Minibinder variants against a bacterial UBC core domain-containing protein

The target was a bacterial UBC core domain-containing protein, possibly a single domain of it. Its site comprised a strand, nearby loops and adjoining helical surfaces, and the binder was a 91-residue minibinder.

Target sequence: MNLARIQDEIATARQHFDFVEGHSTTSGGVMVLIALQTIKRVYTLSVSFPESYPNVMPKVHVRRPMLQSSPHRFSNDRICFLHPTMWNPGRHNLLFVIQRTAKWLAKYEVYQETGNWPGAGIAH

Starting binder: NVSQRRMERLMYRTARIIRRQTAGEDDDDGDDDDEPLLVITRRRRASDGSLVYEAMLFLGKRMFNVKLIFKPDGSTAAYRKIGNRFVRLRQ

A model of the two together, with the target as the first chain:
């Protein structure tokens, strides 16, 4: 696990967002806790870095609130902010993950209001 | 502290100005819904009592860093980040 890279990316994200906290896990990994605010509400999210990061895309879970039914999920609280085949280790980083997650949350809210997911979503 | 309705109005106005400024650029293809999407990244109160919001504004596939200001007299201002600076969006 490239801890130096992850710490630099956390520091960069903290320059742009009010709430970004890095946490060590009991397995020696890193989890990042993030709060994002849409025009409607605040979401609490976690970003989990796989051991092979950046070669493998991080996982994003919505910790609060509990999500209602929607497309573009891997599981109940794990969102599909980007299809894993679109992940680019040479270009993508934590800031990119947060930006894509923000867009996902805003689209999710439109879906909850209208029943239609805005734009061309990635299949799930 | 700013109401959802006031934020939405400034969001739509900001989106309209940015769309006009950036018409014809390579990424302006309308692949996503035309509906603007906004996520607030920083909030603060300025010394004059203004409420200042930095945010991400999504217009289709494009994302813009914006600053939205709600002044005590009820007026508003919007800025778009170009390079390292926020530049005032004019009506």
């Amino acid at each position: 696990m490239n801890l130096a890279r992850i710490q630099d990316e956390i520091a960069t994200a903290r320059q742009h967002f009010d709430f970004v906290e890095g946490h060590s896990t009991t397995s020696g990994g890193v989890m990042v806790l993030i709060a994002l605010q849409t025009i409607k509400r605040v979401y609490t999210l976690s970003v989990s870095f796989p051991e092979s990061y950046p070669n493998v895309m991080p996982k994003v879970h919505v910790r609060r609130p509990m999500l209602q039914s929607s497309p573009h999920r891997f599981s109940n609280d794990r969102i599909c902010f980007l299809h894993p085949t679109m992940w680019n280790p040479g270009r993508h980083n934590l800031l990119f993950v947060i930006q894509r997650t923000a867009k996902w949350l805003a689209k999710y809210e439109v879906y909850q209001e209208t029943g239609n997911w805005p734009g061309a979503g990635i299949a799930h | 502290n700013v109401s959802q309705r006031r934020m939405e109005r400034l969001m739509y106005r900001t989106a309209r100005i940015i769309r006009r400024q950036t018409a014809g650029e390579d990424d302006d293809d309308g692949d996503d819904d035309d509906e603007p999407l906004l996520v607030i990244t920083r909030r603060r109160r300025a010394s004059d009592g203004s409420l200042v919001y930095e945010a991400m504004l999504f217009l289709g596939k494009r994302m813009f860093n914006v600053k939205l200001i709600f002044k005590p007299d009820g007026s508003t201002a919007a800025y778009r980040k170009i390079g390292n600076r926020f530049v005032r969006l004019r009506q």

All structures were predicted, and every outcome was computed from them rather than measured. In the starting model, the binder's first strand made backbone hydrogen bonds with target Gln37 and Asp18, while its sheet covered the target helix bearing Gln99, Ala102 and Lys103. Each edit was made to the binder, on the best design so far, and judged against that design.

1. Val39Trp replaced a first-strand valine that rested on target Ala102. The variant was a far poorer predicted binder and could not be placed reliably on the target. An indole was probably too large for the space against the helix.

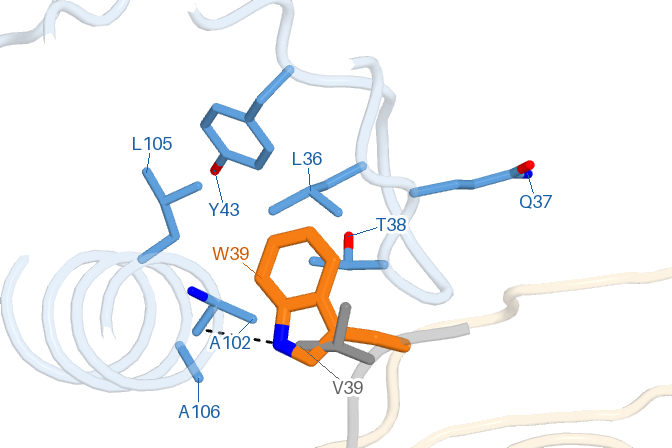
Val39Trp near target Ala102 and Ala106, with the old side chain gray, the new one orange and target residues blue. The close-ups each come from a single predicted structure, whose polar contacts are dashed; the text goes by what most predictions agree on, which may be fewer bonds.

2. Ile40His changed the next residue, which touched target Gln37 and paired with its backbone. This was expected to hurt, and the binding geometry became uncertain. Histidine has the same backbone groups, so the loss may reflect beta-branched isoleucine's stronger preference for a strand.

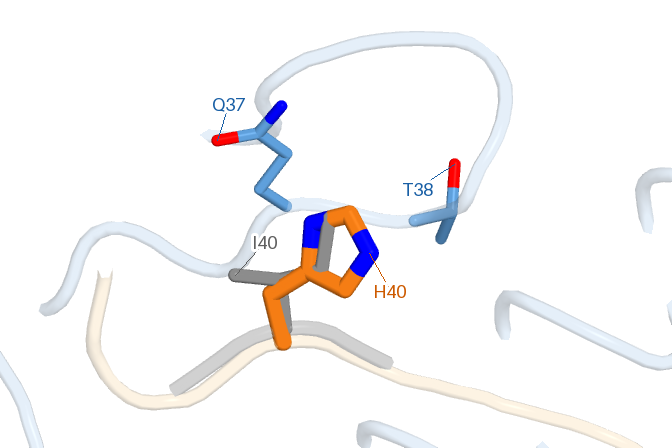
Ile40His beside target Gln37 and Thr38.

3. Arg42Lys altered a first-strand arginine that hydrogen-bonded to the backbone of target Arg14 and Gln15, touched His16 and formed a salt bridge with Asp18. The result was a far better predicted binder and was carried forward. Lysine kept the Gln15 bond and contact with His16 and Asp18, while binder Gln4 and Met11 reached target Ile39. The shorter reach may have let the binder settle better, despite losing the salt bridge and the Arg14 bond.

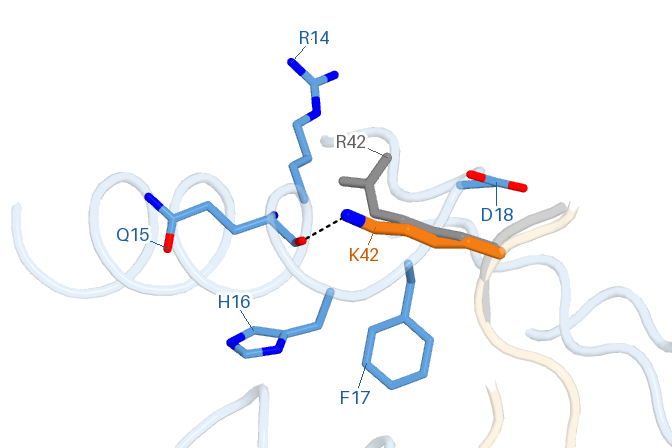
Arg42Lys alongside target Arg14 through Asp18.

4. Lys42His put a ring in place of the lysine lying against target Gln15, His16 and Asp18. It was expected to hurt greatly. Histidine hydrogen-bonded to Asp18 but gave up Gln15 and His16, suggesting that reaching them mattered more.

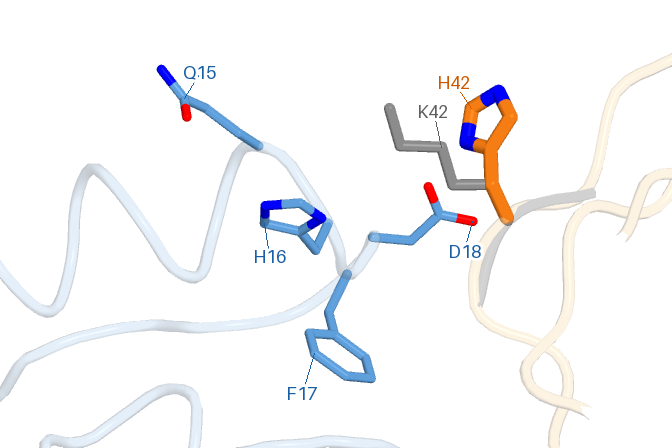
Lys42His with target Gln15, His16 and Asp18.

5. Thr41Tyr enlarged a first-strand residue that touched target Phe17 and paired with the Asp18 backbone. A much poorer predicted binder resulted. Tyrosine kept both interactions and added target His16, but binder Met56 left target Phe17 and binder Met7 left target Ile39. The ring may have shifted the surrounding interface.

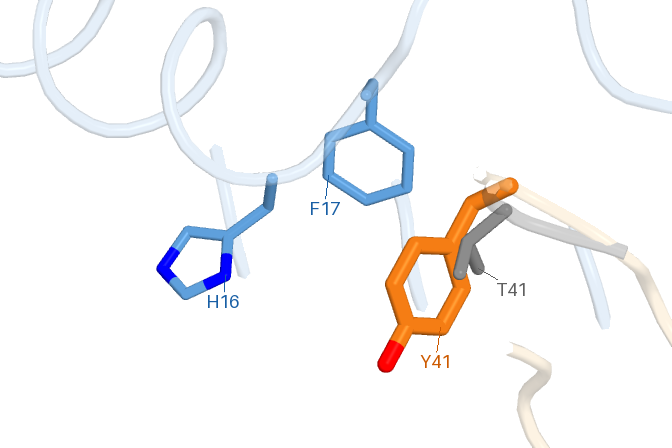
Thr41Tyr next to target His16 and Phe17.

6. Val39Asn made the side chain facing target Ala102 polar. The edit was expected to hurt. Asparagine hydrogen-bonded to the Ala102 backbone, but binder Thr41 and Arg43 lost their backbone bonds to target Asp18, as though accommodating the amide had displaced the strand.

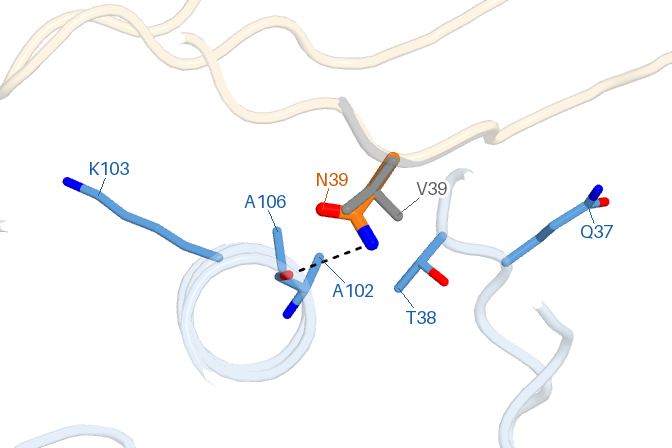
Val39Asn among target Gln37, Ala102 and Ala106.

7. Gly60Asp added a side chain to a loop residue whose backbone hydrogen-bonded to target Lys103. Predicted binding was essentially unchanged, and glycine stayed. Aspartate made no persistent contact with the target, so that bond probably contributed little.

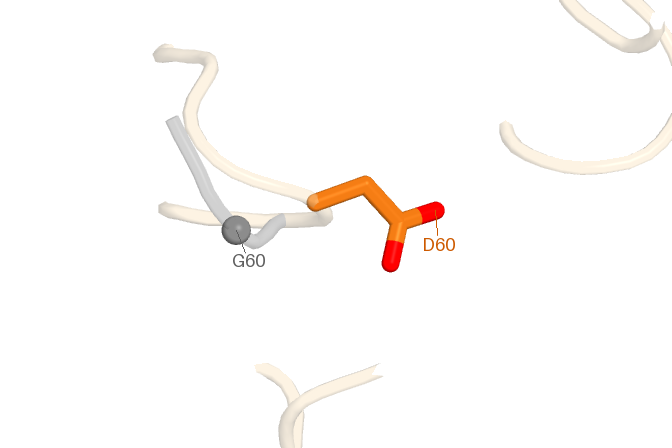
Gly60Asp, with no target residue near enough to draw.

8. Phe58Asn removed a second-strand ring that lay across target Ala102 and Lys103. This gave a far poorer predicted binder with no well-defined placement. A small amide presumably could not cover the alanine methyl and the lysine's aliphatic stem.

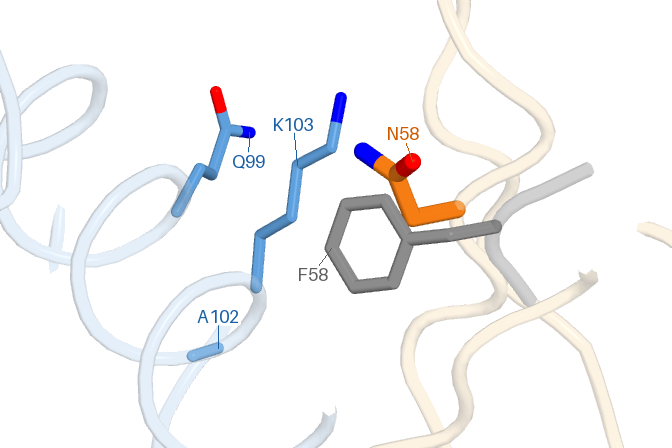
Phe58Asn opposite target Gln99, Ala102 and Lys103.

9. Phe58Thr exchanged the same ring over target Ala102 and Lys103 for a beta-branched residue. It too was expected to hurt badly, and the modelled complex was unreliable. Threonine suits strands, which points to lost packing as the likelier cause.

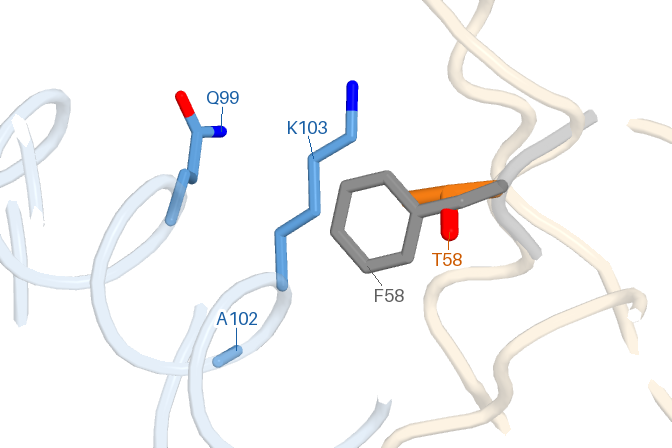
Phe58Thr facing target Gln99, Ala102 and Lys103.

10. Phe58Leu offered target Ala102 and Lys103 an aliphatic side chain in place of the ring. The variant was again a much poorer predicted binder, without a dependable orientation. Hydrophobicity alone seemed insufficient, and all three replacements suggested a need for phenylalanine's size or flat face.

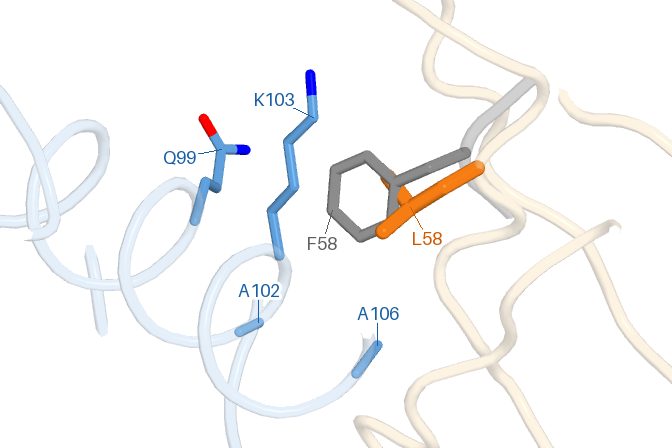
Phe58Leu near target Ala102, Lys103 and Ala106.

11. Leu37Trp changed a first-strand leucine that sat against target Ala106 and Lys107. It was expected to hurt considerably. Tryptophan kept Ala106, spread to target Ile39, Lys40 and Val110, and hydrogen-bonded to Glu109, but the Lys107 contact and binder Gly60's bond to target Lys103 disappeared. Its bulk may have disturbed the seating of the sheet.

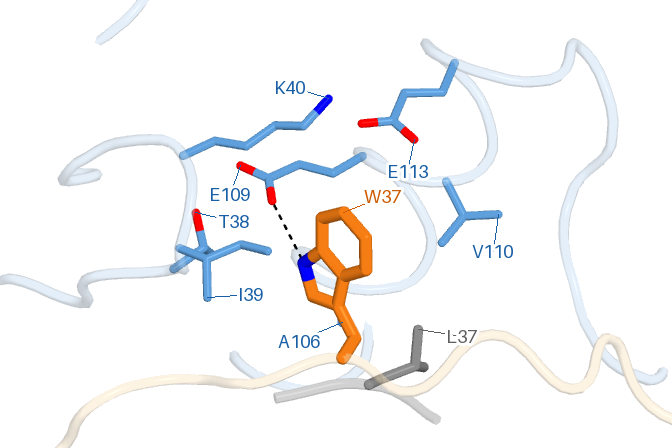
Leu37Trp amid target Ile39, Lys40, Ala106, Glu109 and Val110.

12. Met56Leu altered a second-strand residue spanning target Phe17 and Gln99. This was a better predicted binder and became the best design so far. Leucine held both contacts, and binder Met63 regained its starting contact with target Gln99, although binder Gln4 and Met11 left target Ile39. A less flexible hydrophobic side chain may have fitted this patch more neatly.

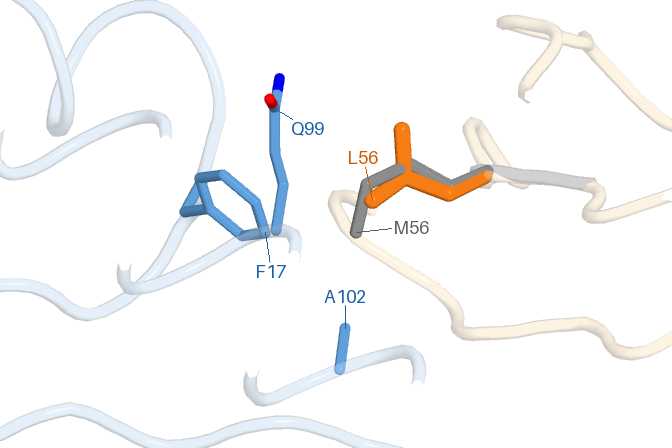
Met56Leu with target Phe17, Gln99 and Ala102.

13. Val39Ile added one carbon to the side chain on target Ala102. The change was expected to hurt greatly. Isoleucine also touched target Gln37, Thr38 and Ala106, and binder Gln4 and Met11 returned to the target's own Ile39. These gains do not explain the result, though crowding beneath the strand is plausible.

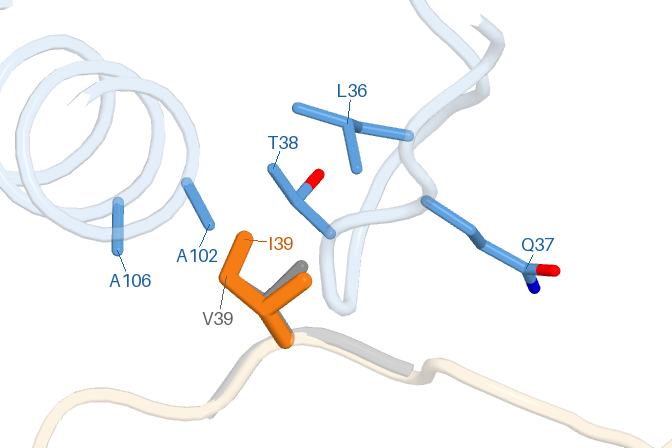
Val39Ile among target Gln37, Thr38, Ala102 and Ala106.

14. Met63Leu replaced a third-strand methionine in contact with target Gln99. It yielded a poorer predicted binder. Leucine only grazed Gln99, so methionine's extra length probably mattered here.

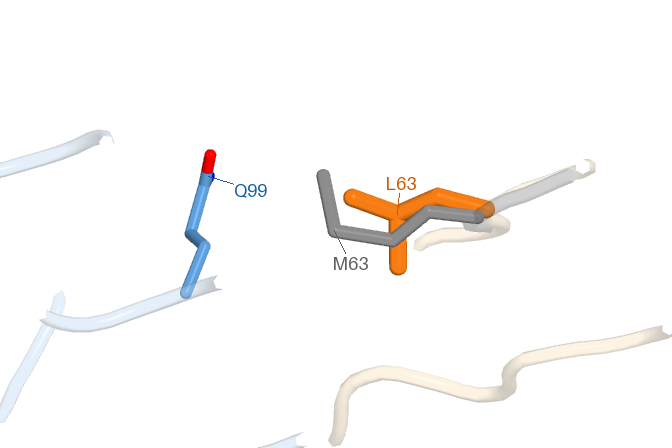
Met63Leu near target Gln99.

15. Leu38Ala trimmed a first-strand leucine that leaned on target Ile39. The variant was a far poorer predicted binder. Alanine made only glancing contact with target Thr38, Ile39 and Ala106, likely leaving the hydrophobic loop residue Ile39 poorly covered.

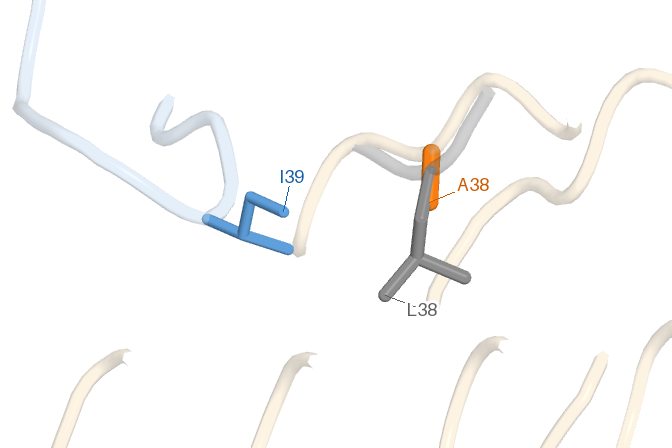
Leu38Ala beside target Ile39.

16. Lys42Thr shortened the side chain that reached the backbone of target Gln15 and touched His16 and Asp18. This was expected to hurt severely, and no trustworthy arrangement of the complex emerged. Threonine was probably too short to make lysine's hydrogen bond.

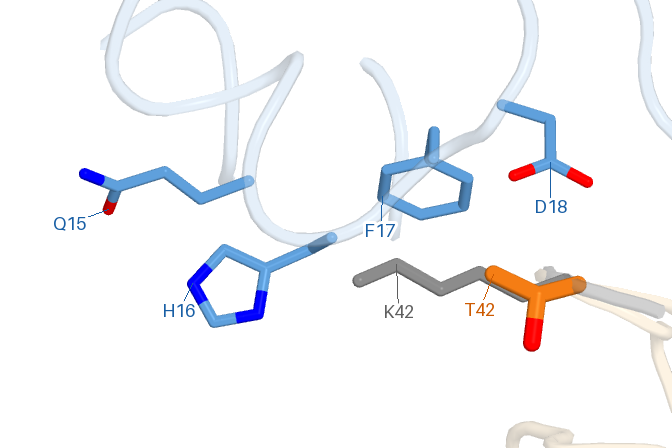
Lys42Thr alongside target Gln15 through Asp18.

17. Glu8Arg reversed the charge of a first-helix residue touching target Ile39. The edit was expected to help and was kept. Arginine retained that contact and formed a salt bridge with target Glu113, while binder Gln4 and Met11 rejoined target Ile39 and Gln4 also met target Lys40. Charge complementarity and closer helix packing probably both contributed.

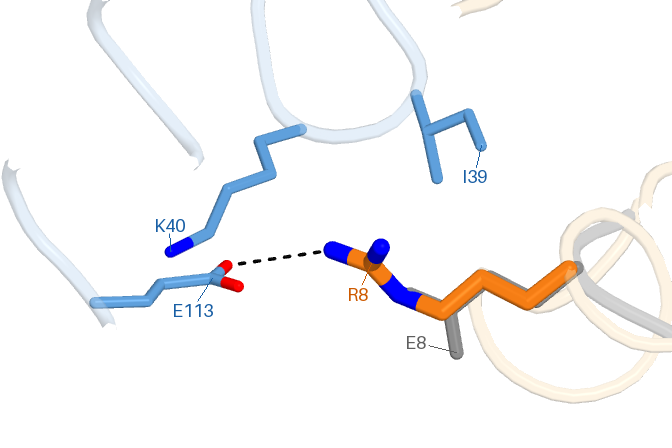
Glu8Arg with target Ile39, Lys40 and Glu113.

18. Leu56Lys introduced a charge where leucine contacted target Phe17 and Gln99. A much poorer predicted binder followed. Lysine kept only Phe17, binder Thr41 lost its backbone bond to target Asp18, and binder Lys42 lost target Gln15 and His16. The cost of burying a charge may have loosened the neighbouring strand.

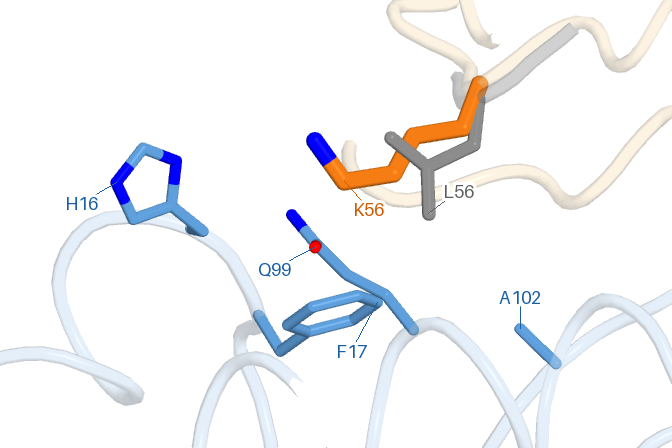
Leu56Lys near target His16, Phe17 and Gln99.

The best design overall was Glu8Arg/Arg42Lys/Met56Leu, a far better predicted binder than the start, with a confidently modelled interface.

Final binder: NVSQRRMRRLMYRTARIIRRQTAGEDDDDGDDDDEPLLVITKRRRASDGSLVYEALLFLGKRMFNVKLIFKPDGSTAAYRKIGNRFVRLRQ

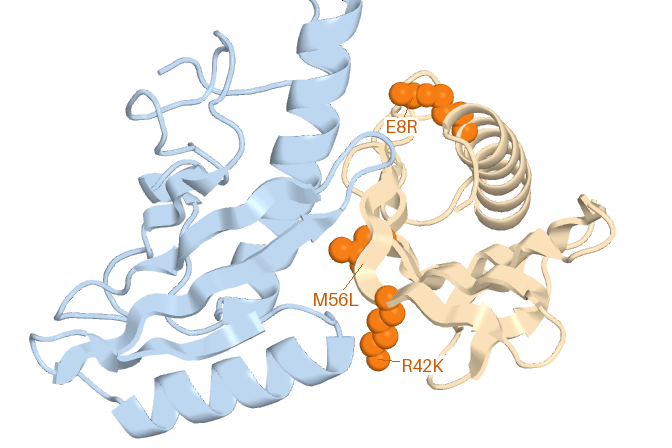
The final complex, with the target pale blue, the binder pale orange and the Glu8Arg/Arg42Lys/Met56Leu side chains as orange spheres.

For this target, the predictions favored a binder strand paired with the backbone of target Gln37 and Asp18 through beta-branched Ile40 and Thr41, surrounded by closely sized hydrophobic side chains. Against the target helix, they favored binder Leu37, a compact nonpolar Val39 and an aromatic Phe58. They also preferred binder Leu38 on target Ile39, binder Leu56 on target Phe17 and Gln99, and the long binder Met63 reaching Gln99. Positive charge was favored at binder Lys42, bonded to the backbone of target Gln15, and at binder Arg8, paired with target Glu113, whereas the loop bond from binder Gly60 appeared dispensable. On the binder, the predictions argued against extra bulk at 37, 39 and 41, smaller side chains at 38 and 58, polar replacements at 39, 40, 56 and 58, and histidine or threonine at 42. Added contacts did not by themselves improve predicted binding, which seemed to depend more on how well each side chain fitted its space.